Tuning a minibinder against signal peptidase I

The starting design was an 82-residue, three-helix minibinder set against signal peptidase I from Cyanobacteriota. Every structure and binding effect described here was computed, not measured.

Target sequence: MSTNPDQNSPSDPGNPFLSSSSESTEQVGGNGTAPKPVHPPPLKPENGWVEAAKTIGLSLILALGIRQFVAEARYIPSESMVPTLVINDRLMVEKITYLFHSPERGDIVVFWPPDNVSEVCQGQPNPNRQKDAFIKRVIGLPGEKVEVRDGKVLINDQELPENYTEEPSRDPWGPQIVPPNSYLMMGDNRNNSCDSRRWGFIPRSEIIGRAAFRFWPIDRIGTLGK

Starting binder: SKKEEMEKVLRIYLRKAKKLQELLERIANGEATKETIESVISTIIQLQGLLEAYEILKEDLSAEEIAEAIEKVLKEFIKANQ

Structure prediction before any mutation:
């Protein structure tokens, strides 16, 4: 008749258990009266295919389920954001982050341009042109003094470090104060962009969303930022 | 090739899908901070973009080529997560 080791004998008969005990598997020797050992949490058999299916399924449900309310795809038709964005890049423009906080400096935003854009950029009014959304980088925030001098952007008289431009701006501009609830936009292609330096400031209400992610072409996939 | 581009899109997708799963687990474990929630939103937007890229590429690939790319990338993903 095998016996329990008496050294580890069930010394705590009053101890309720919900535990994984390693060795003292028997505090009592009788069948039916001994608590069953709490086995260690098993290493569940890992089926990598089941885990992949869960990961994929969850991501698909979330990506497809809220697609219409969160973001939209757009393509790039111009060179004004070179080198950051080039013609035929395709982006996700997200519209939800700006429900929770304001546009930040360096954000790439899609917005409705002011009514004078066709006159200023093309030399004549064109109402159909005014319905096209623009994409530019936020440079000036509400209340800031913005100036372009010696090819550099100055914010409140301090140089803004910029790593997304290939050429400095050739023309001076400003200084000007950004009005309340308004933003100053510039293209990254500083010398080939019709932007706030020509047509002024964009009210917050005209900002549609933030360009967050380039998904096309494949060799240019990545987040967009700063 | 288009099949190699599909494989790249699928690899990026699975990495982002895994990141999303990990972020949601952090939220379920009580880490529902502003930063975590914004990361979830950003990751979902990236997954949406990758689905758009997938749809473009599949027009130039046969169903067999797509299935082969999916199988290859899934096997790599499962092995990397063991």

The binder covered two largely hydrophobic surfaces. One was a target helix running from Gly48 to Leu64, met by binder helix 3 near its start and by helices 1 and 2 farther along. The other comprised target strands bearing Met92, Phe213, Phe215 and Trp216, which lay against binder helix 2, and a neighbouring loop whose Ile218 and Ile221 met helix 1. This design was the first baseline, the running best against which a mutant was judged. All mutations were in the binder.

1. A17P and K18E changed two helix 1 residues that grazed target Thr55, with Ala17 also near target Ser59. The mutant was predicted to be strongly deleterious and could not be placed reliably on the target. Proline lacks the backbone NH that a helix needs, so distortion was a plausible cause, although the charge reversal may have contributed.

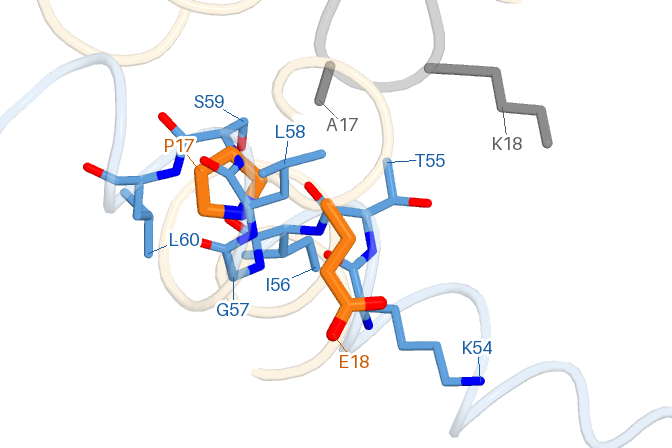
A17P and K18E laid onto the earlier pose near target Thr55 and Ser59, with old side chains gray, new ones orange and target residues blue. Here and below, any dashes link polar atoms that lie close in one sampled model; the description keeps to bonds found in a majority of the models.

2. E5N, A17S and L50F replaced residues that lay, respectively, against target Ile218, near Thr55 and Ser59, and against Phe213. Together they were expected to hurt. Binder Ser17 gained a hydrogen bond to target Ser59, and Phe50 reached target Ile221, but binder Ile12 lost that same partner. The larger ring may have displaced existing packing.

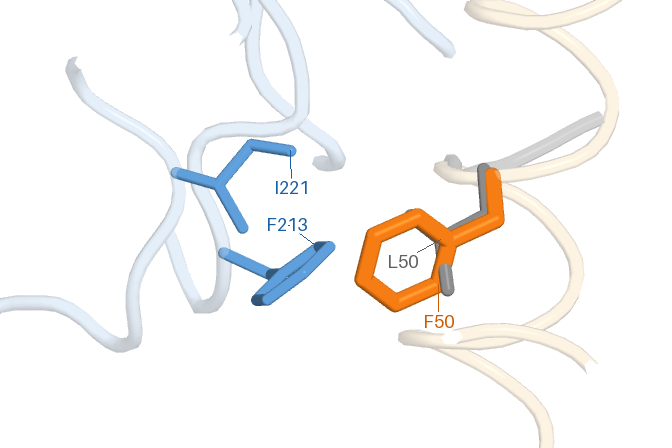
L50F beside target Phe213 and Ile221.

3. L20T, Q46W and Q48Y came next. Leu20 had rested on target Ser59 and Leu62, Gln46 on Phe213, and Gln48 on Ala63 and Arg67, hydrogen-bonding to the Ala63 backbone. The combination was predicted to be deleterious. Both aromatics found extra partners, but Thr20 only brushed target Leu62, and binder Leu24, Leu50 and Leu51 each lost packing. Added bulk apparently did not repay those losses.

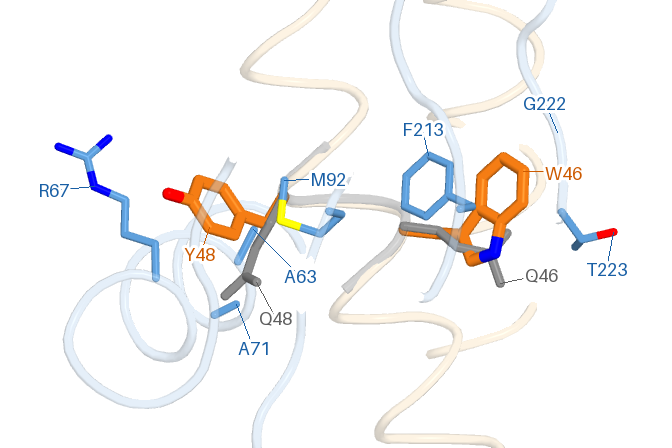
Q48Y and Q46W among target Ala63, Arg67, Met92 and Phe213.

4. I44L altered a residue touching target Leu62 and Ile66, while Q48M removed the glutamine bonded to target Ala63. This pair was predicted to be beneficial and became the baseline. Leu44 kept only target Leu62, whereas Met48 lay along target Ala63, Ile66, Arg67 and Val70. A flexible, nonpolar chain may have suited this greasy patch well enough to outweigh the lost hydrogen bond.

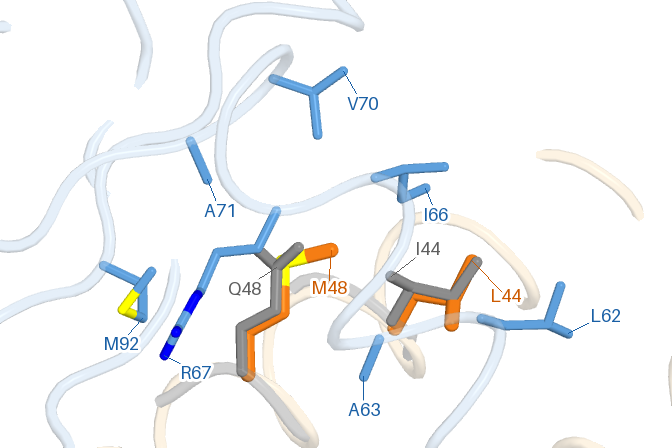
Q48M and I44L with target Leu62, Ala63, Ile66, Arg67 and Val70.

5. Y13F removed the hydroxyl that hydrogen-bonded to target Ser59, and L51I reshaped a side chain resting on target Leu60 and Leu64. The predicted effect was neutral, so the baseline stood. Ile51 kept both partners and Phe13 settled against target Leu60, perhaps compensating for the missing bond.

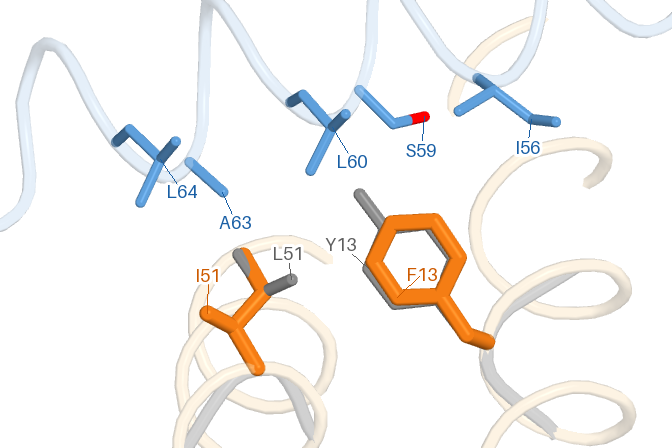
L51I and Y13F near target Ser59, Leu60 and Leu64.

6. A53N and F77L changed an alanine against target Phe215 and a phenylalanine against target Ala52. They were expected to hurt badly. Asn53 added a hydrogen bond to the target Phe215 backbone, but Leu77 made no lasting contact, and binder Ile78 also let go of target Ala52. A loosened helix 3 or the cost of burying a polar amide could have been responsible.

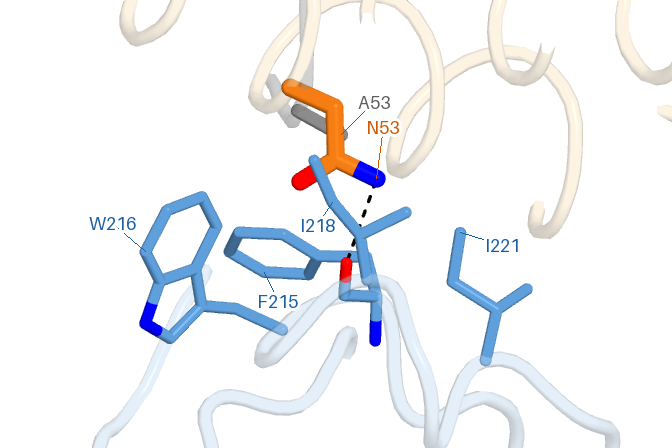
A53N beside target Phe215 and Trp216.

7. L50V shortened the leucine on target Phe213, and L57M replaced the one on target Trp216 and Ile218. The mutant was predicted to be deleterious. Val50 still touched target Phe213, but Met57 and binder Glu5 both lost target Ile218. That loss may have mattered, as may valine's shorter reach and weaker preference for helices.

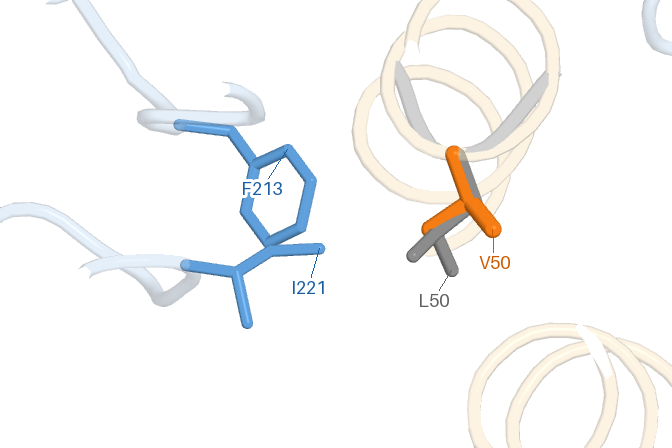
L50V with target Phe213 and Ile221.

8. E22H and Q82S altered helix 1 and the binder's last residue, at sites with no persistent target contact. They were predicted to be neutral. Neither replacement engaged the target, which probably explained the indifference.

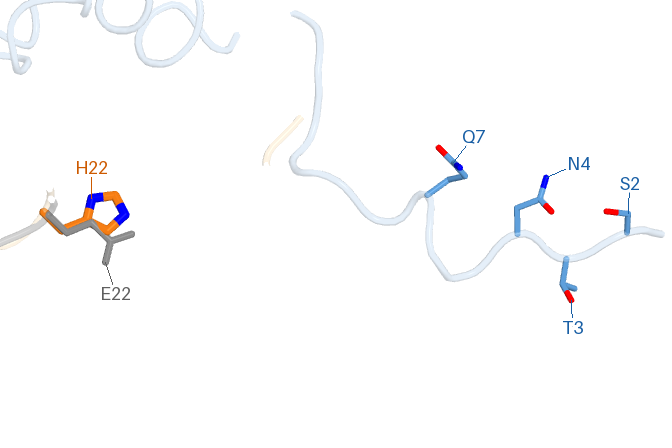
E22H with target Ser2, Thr3, Asn4 and Gln7.

9. E22K changed that noncontacting helix 1 site, L44I restored isoleucine where leucine touched target Leu62, and M48I replaced the methionine spanning target Ala63 to Val70. The mutant was expected neither to help nor to hurt. Ile44 met target Ile66, and Ile48 met target Ala63, Arg67 and Met92. Matching the baseline without Leu44 suggested that the earlier gain owed more to position 48.

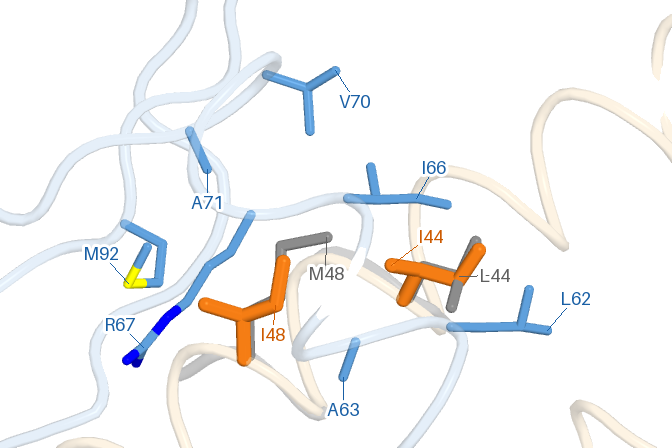
M48I and L44I among target Ala63, Ile66, Arg67 and Met92.

10. K18L, E31N and G49Y replaced a lysine skimming target Thr55, a loop residue without a steady partner, and a glycine just within reach of target Met92, Phe213 and Phe215. They were predicted to be highly deleterious, and no dependable binding arrangement emerged. Gly49 probably allowed a close approach that left no room for tyrosine, though this mutation was not tested alone.

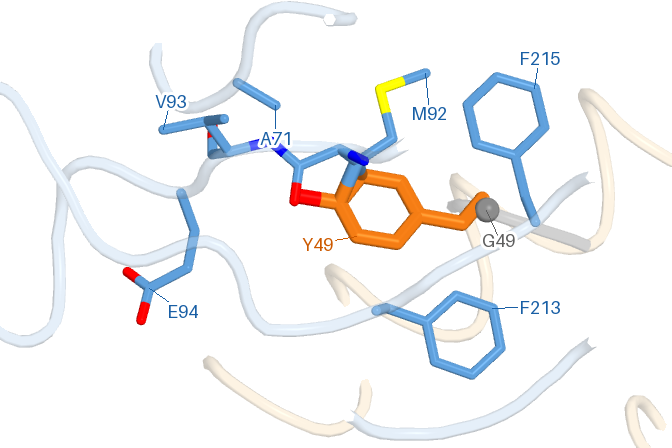
G49Y with target Met92, Phe213 and Phe215.

11. L24H and L50N put polar groups in place of leucines on target Leu58 and Phe213, respectively. This was expected to hurt severely. His24 lost steady contact, and Asn50 only grazed target Phe213 and Ile221. Giving up hydrophobic packing on both target surfaces was the likely cost.

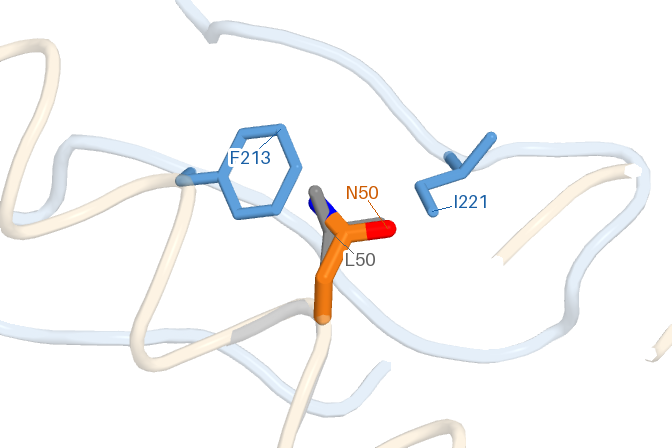
L50N beside target Phe213 and Ile221.

12. E31A changed the noncontacting loop site, and L57K introduced a charge where leucine touched target Trp216 and Ile218. The pair was predicted to be neutral. Lys57 retained both partners, plausibly because its methylene chain could pack while its charged tip stayed in water.

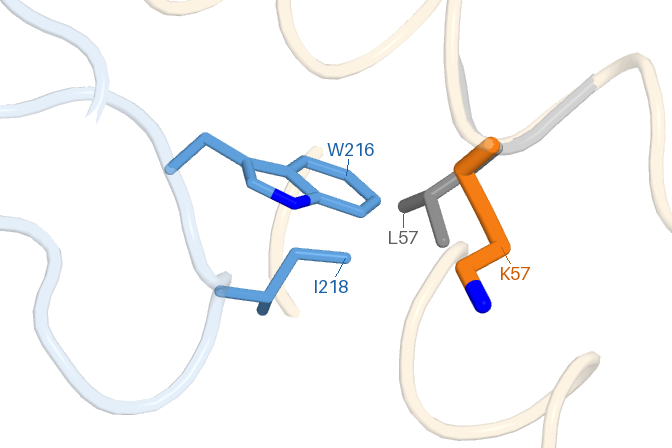
L57K beside target Trp216 and Ile218.

13. L14E, E38D and L50N changed residues that rested on target Ile56, brushed His101 and rested on Phe213, respectively. The predicted effect was strongly deleterious. Glu14 and Asp38 kept their neighbours, while Asn50 again made only glancing contact. A second large setback with L50N cast suspicion on it, although a carboxylate against target Ile56 could also have been costly.

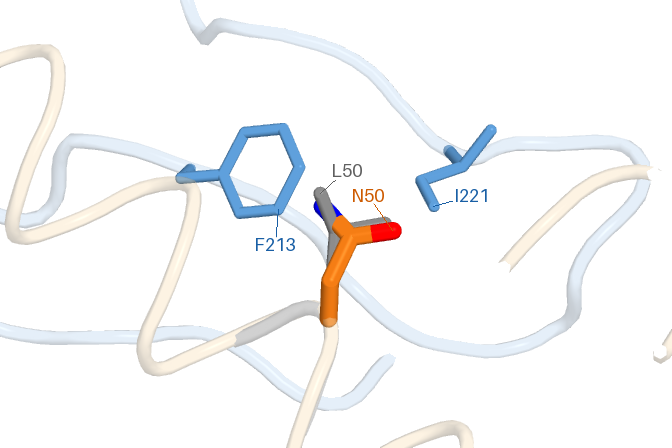
L50N near target Phe213 and Ile221.

14. K8Y replaced a lysine on target Ile218, E31L changed the free loop site, and L57F enlarged the leucine on target Trp216 and Ile218. The mutant was expected to hurt. Phe57 kept both partners, while Tyr8 scarcely reached target Ile218. These modest contact changes did not clearly explain the result.

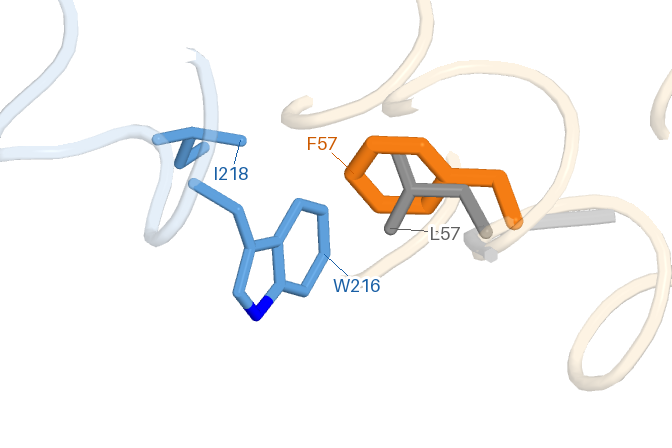
L57F with target Trp216 and Ile218.

15. K8Y, at the contact with target Ile218, was now paired with Y13F, at the hydrogen bond to target Ser59. They were predicted to be neutral. Tyr8 lay against target Ile218 and Phe13 against target Leu60. Since K8Y was tolerated here, L57F or E31L became the likelier source of the previous setback.

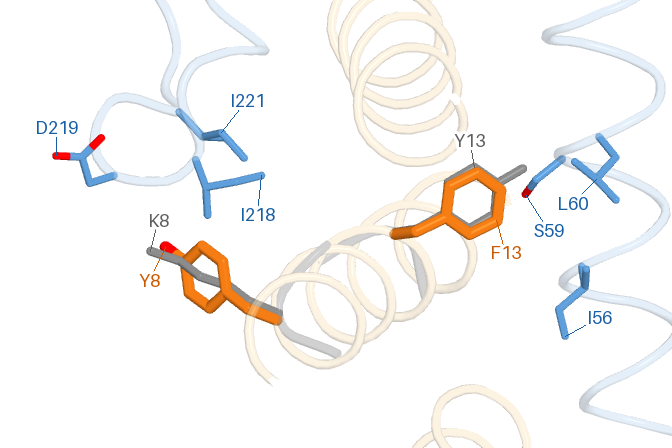
Y13F and K8Y near target Ser59, Leu60 and Ile218.

16. E22L and R26H replaced two charged helix 1 residues that had no stable target partners. This mutant was also predicted to be neutral. Neither new side chain found a partner, consistent with both lying outside the interface.

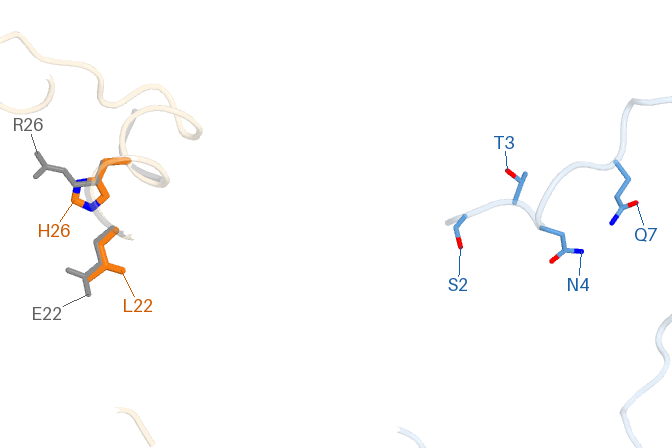
E22L and R26H with target Ser2, Thr3, Asn4 and Gln7.

17. E5D shortened a residue on target Ile218, K34E reversed a noncontacting charge, and M48R replaced the methionine on target Ala63, Ile66, Arg67 and Val70. The trio was expected to help and was carried forward. Asp5 kept its partner, Glu34 brushed target His101, and Arg48 lay against target Ile66 and Met92, presumably using its aliphatic stem. Binder Tyr13 gained a hydrogen bond to the target Leu60 backbone and Leu50 reached target Ile221, while Glu52 lost its salt bridge to target Arg67 and Ile41 left target Ile96. The binder may have settled into a better fit, but no single mutation could be credited.

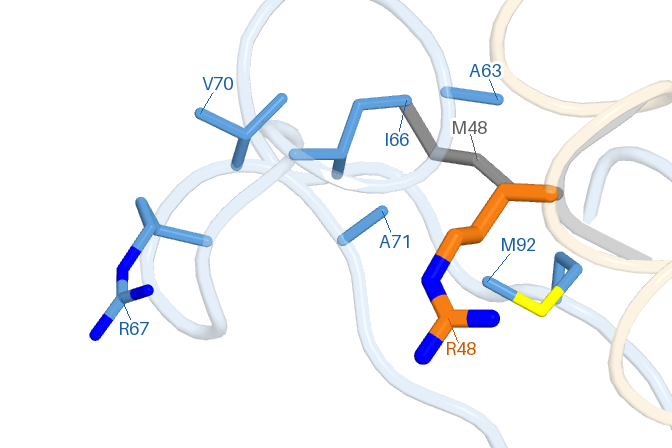
M48R among target Ile66, Arg67 and Met92.

18. Y13F, L50F and L51I were made on this new baseline, where Tyr13 bonded to target Ser59 and Leu60, Leu50 touched target Phe213 and Ile221, and Leu51 touched target Leu60 and Leu64. They were predicted to be strongly deleterious. Phe50 kept its partners, but Phe13 disengaged, Ile51 moved to target Ile66, and binder Ile12 and Leu24 lost their packing. Because Y13F with L51I had been neutral, albeit on an earlier baseline, crowding by Phe50 was the leading explanation.

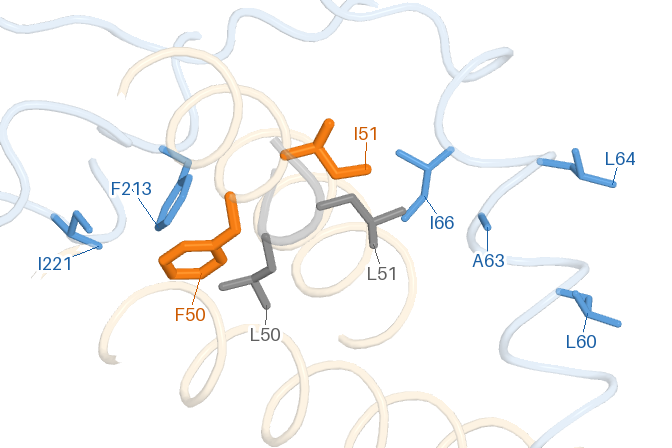
L51I and L50F with target Leu60, Leu64, Ile66, Phe213 and Ile221.

The best design was mutant 17, carrying E5D, K34E, I44L and Q48R relative to the start. It was predicted to be far better than the starting design, with a confidently modelled interface.

Final binder: SKKEDMEKVLRIYLRKAKKLQELLERIANGEATEETIESVISTLIQLRGLLEAYEILKEDLSAEEIAEAIEKVLKEFIKANQ

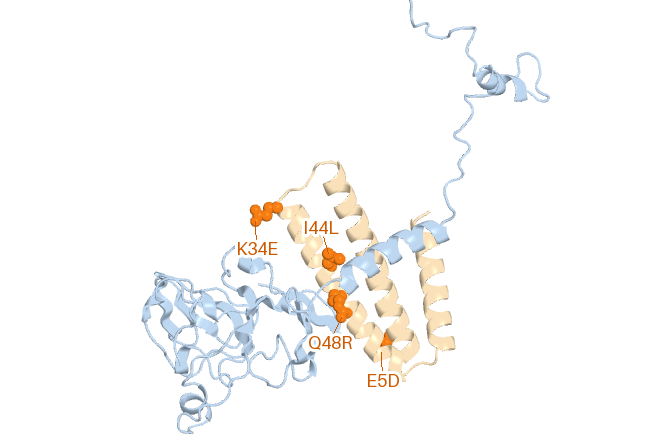
The final complex, with the target pale blue, the binder pale orange and side chains that differ from the start as orange spheres.

The predictions favored a binder that covered both the target helix and the aromatic strand with well-fitted hydrophobic side chains. Binder Leu50, on target Phe213 and Ile221, was the clearest case: every mutant with a larger, smaller or polar residue there fared worse, though always alongside other mutations. At binder position 48, they favored side chains with substantial aliphatic character, namely methionine, isoleucine or, in the best combination, arginine. Position 57 accepted leucine or lysine against target Trp216 and Ile218. Along the target helix, the best design retained binder Leu14, Leu20, Leu24, Leu51, Phe77 and Ile78, together with hydrogen bonds from Tyr13 and Gln21.

With less certainty about individual causes, the predictions disfavored proline within helix 1, bulk at binder Gly49, and polar replacements for binder Leu14, Leu20, Leu24 or Ala53. Changes at noncontacting positions 22, 26 and 82 made little difference. Extra contacts or hydrogen bonds alone were no guarantee of a predicted gain, especially when established packing was lost elsewhere.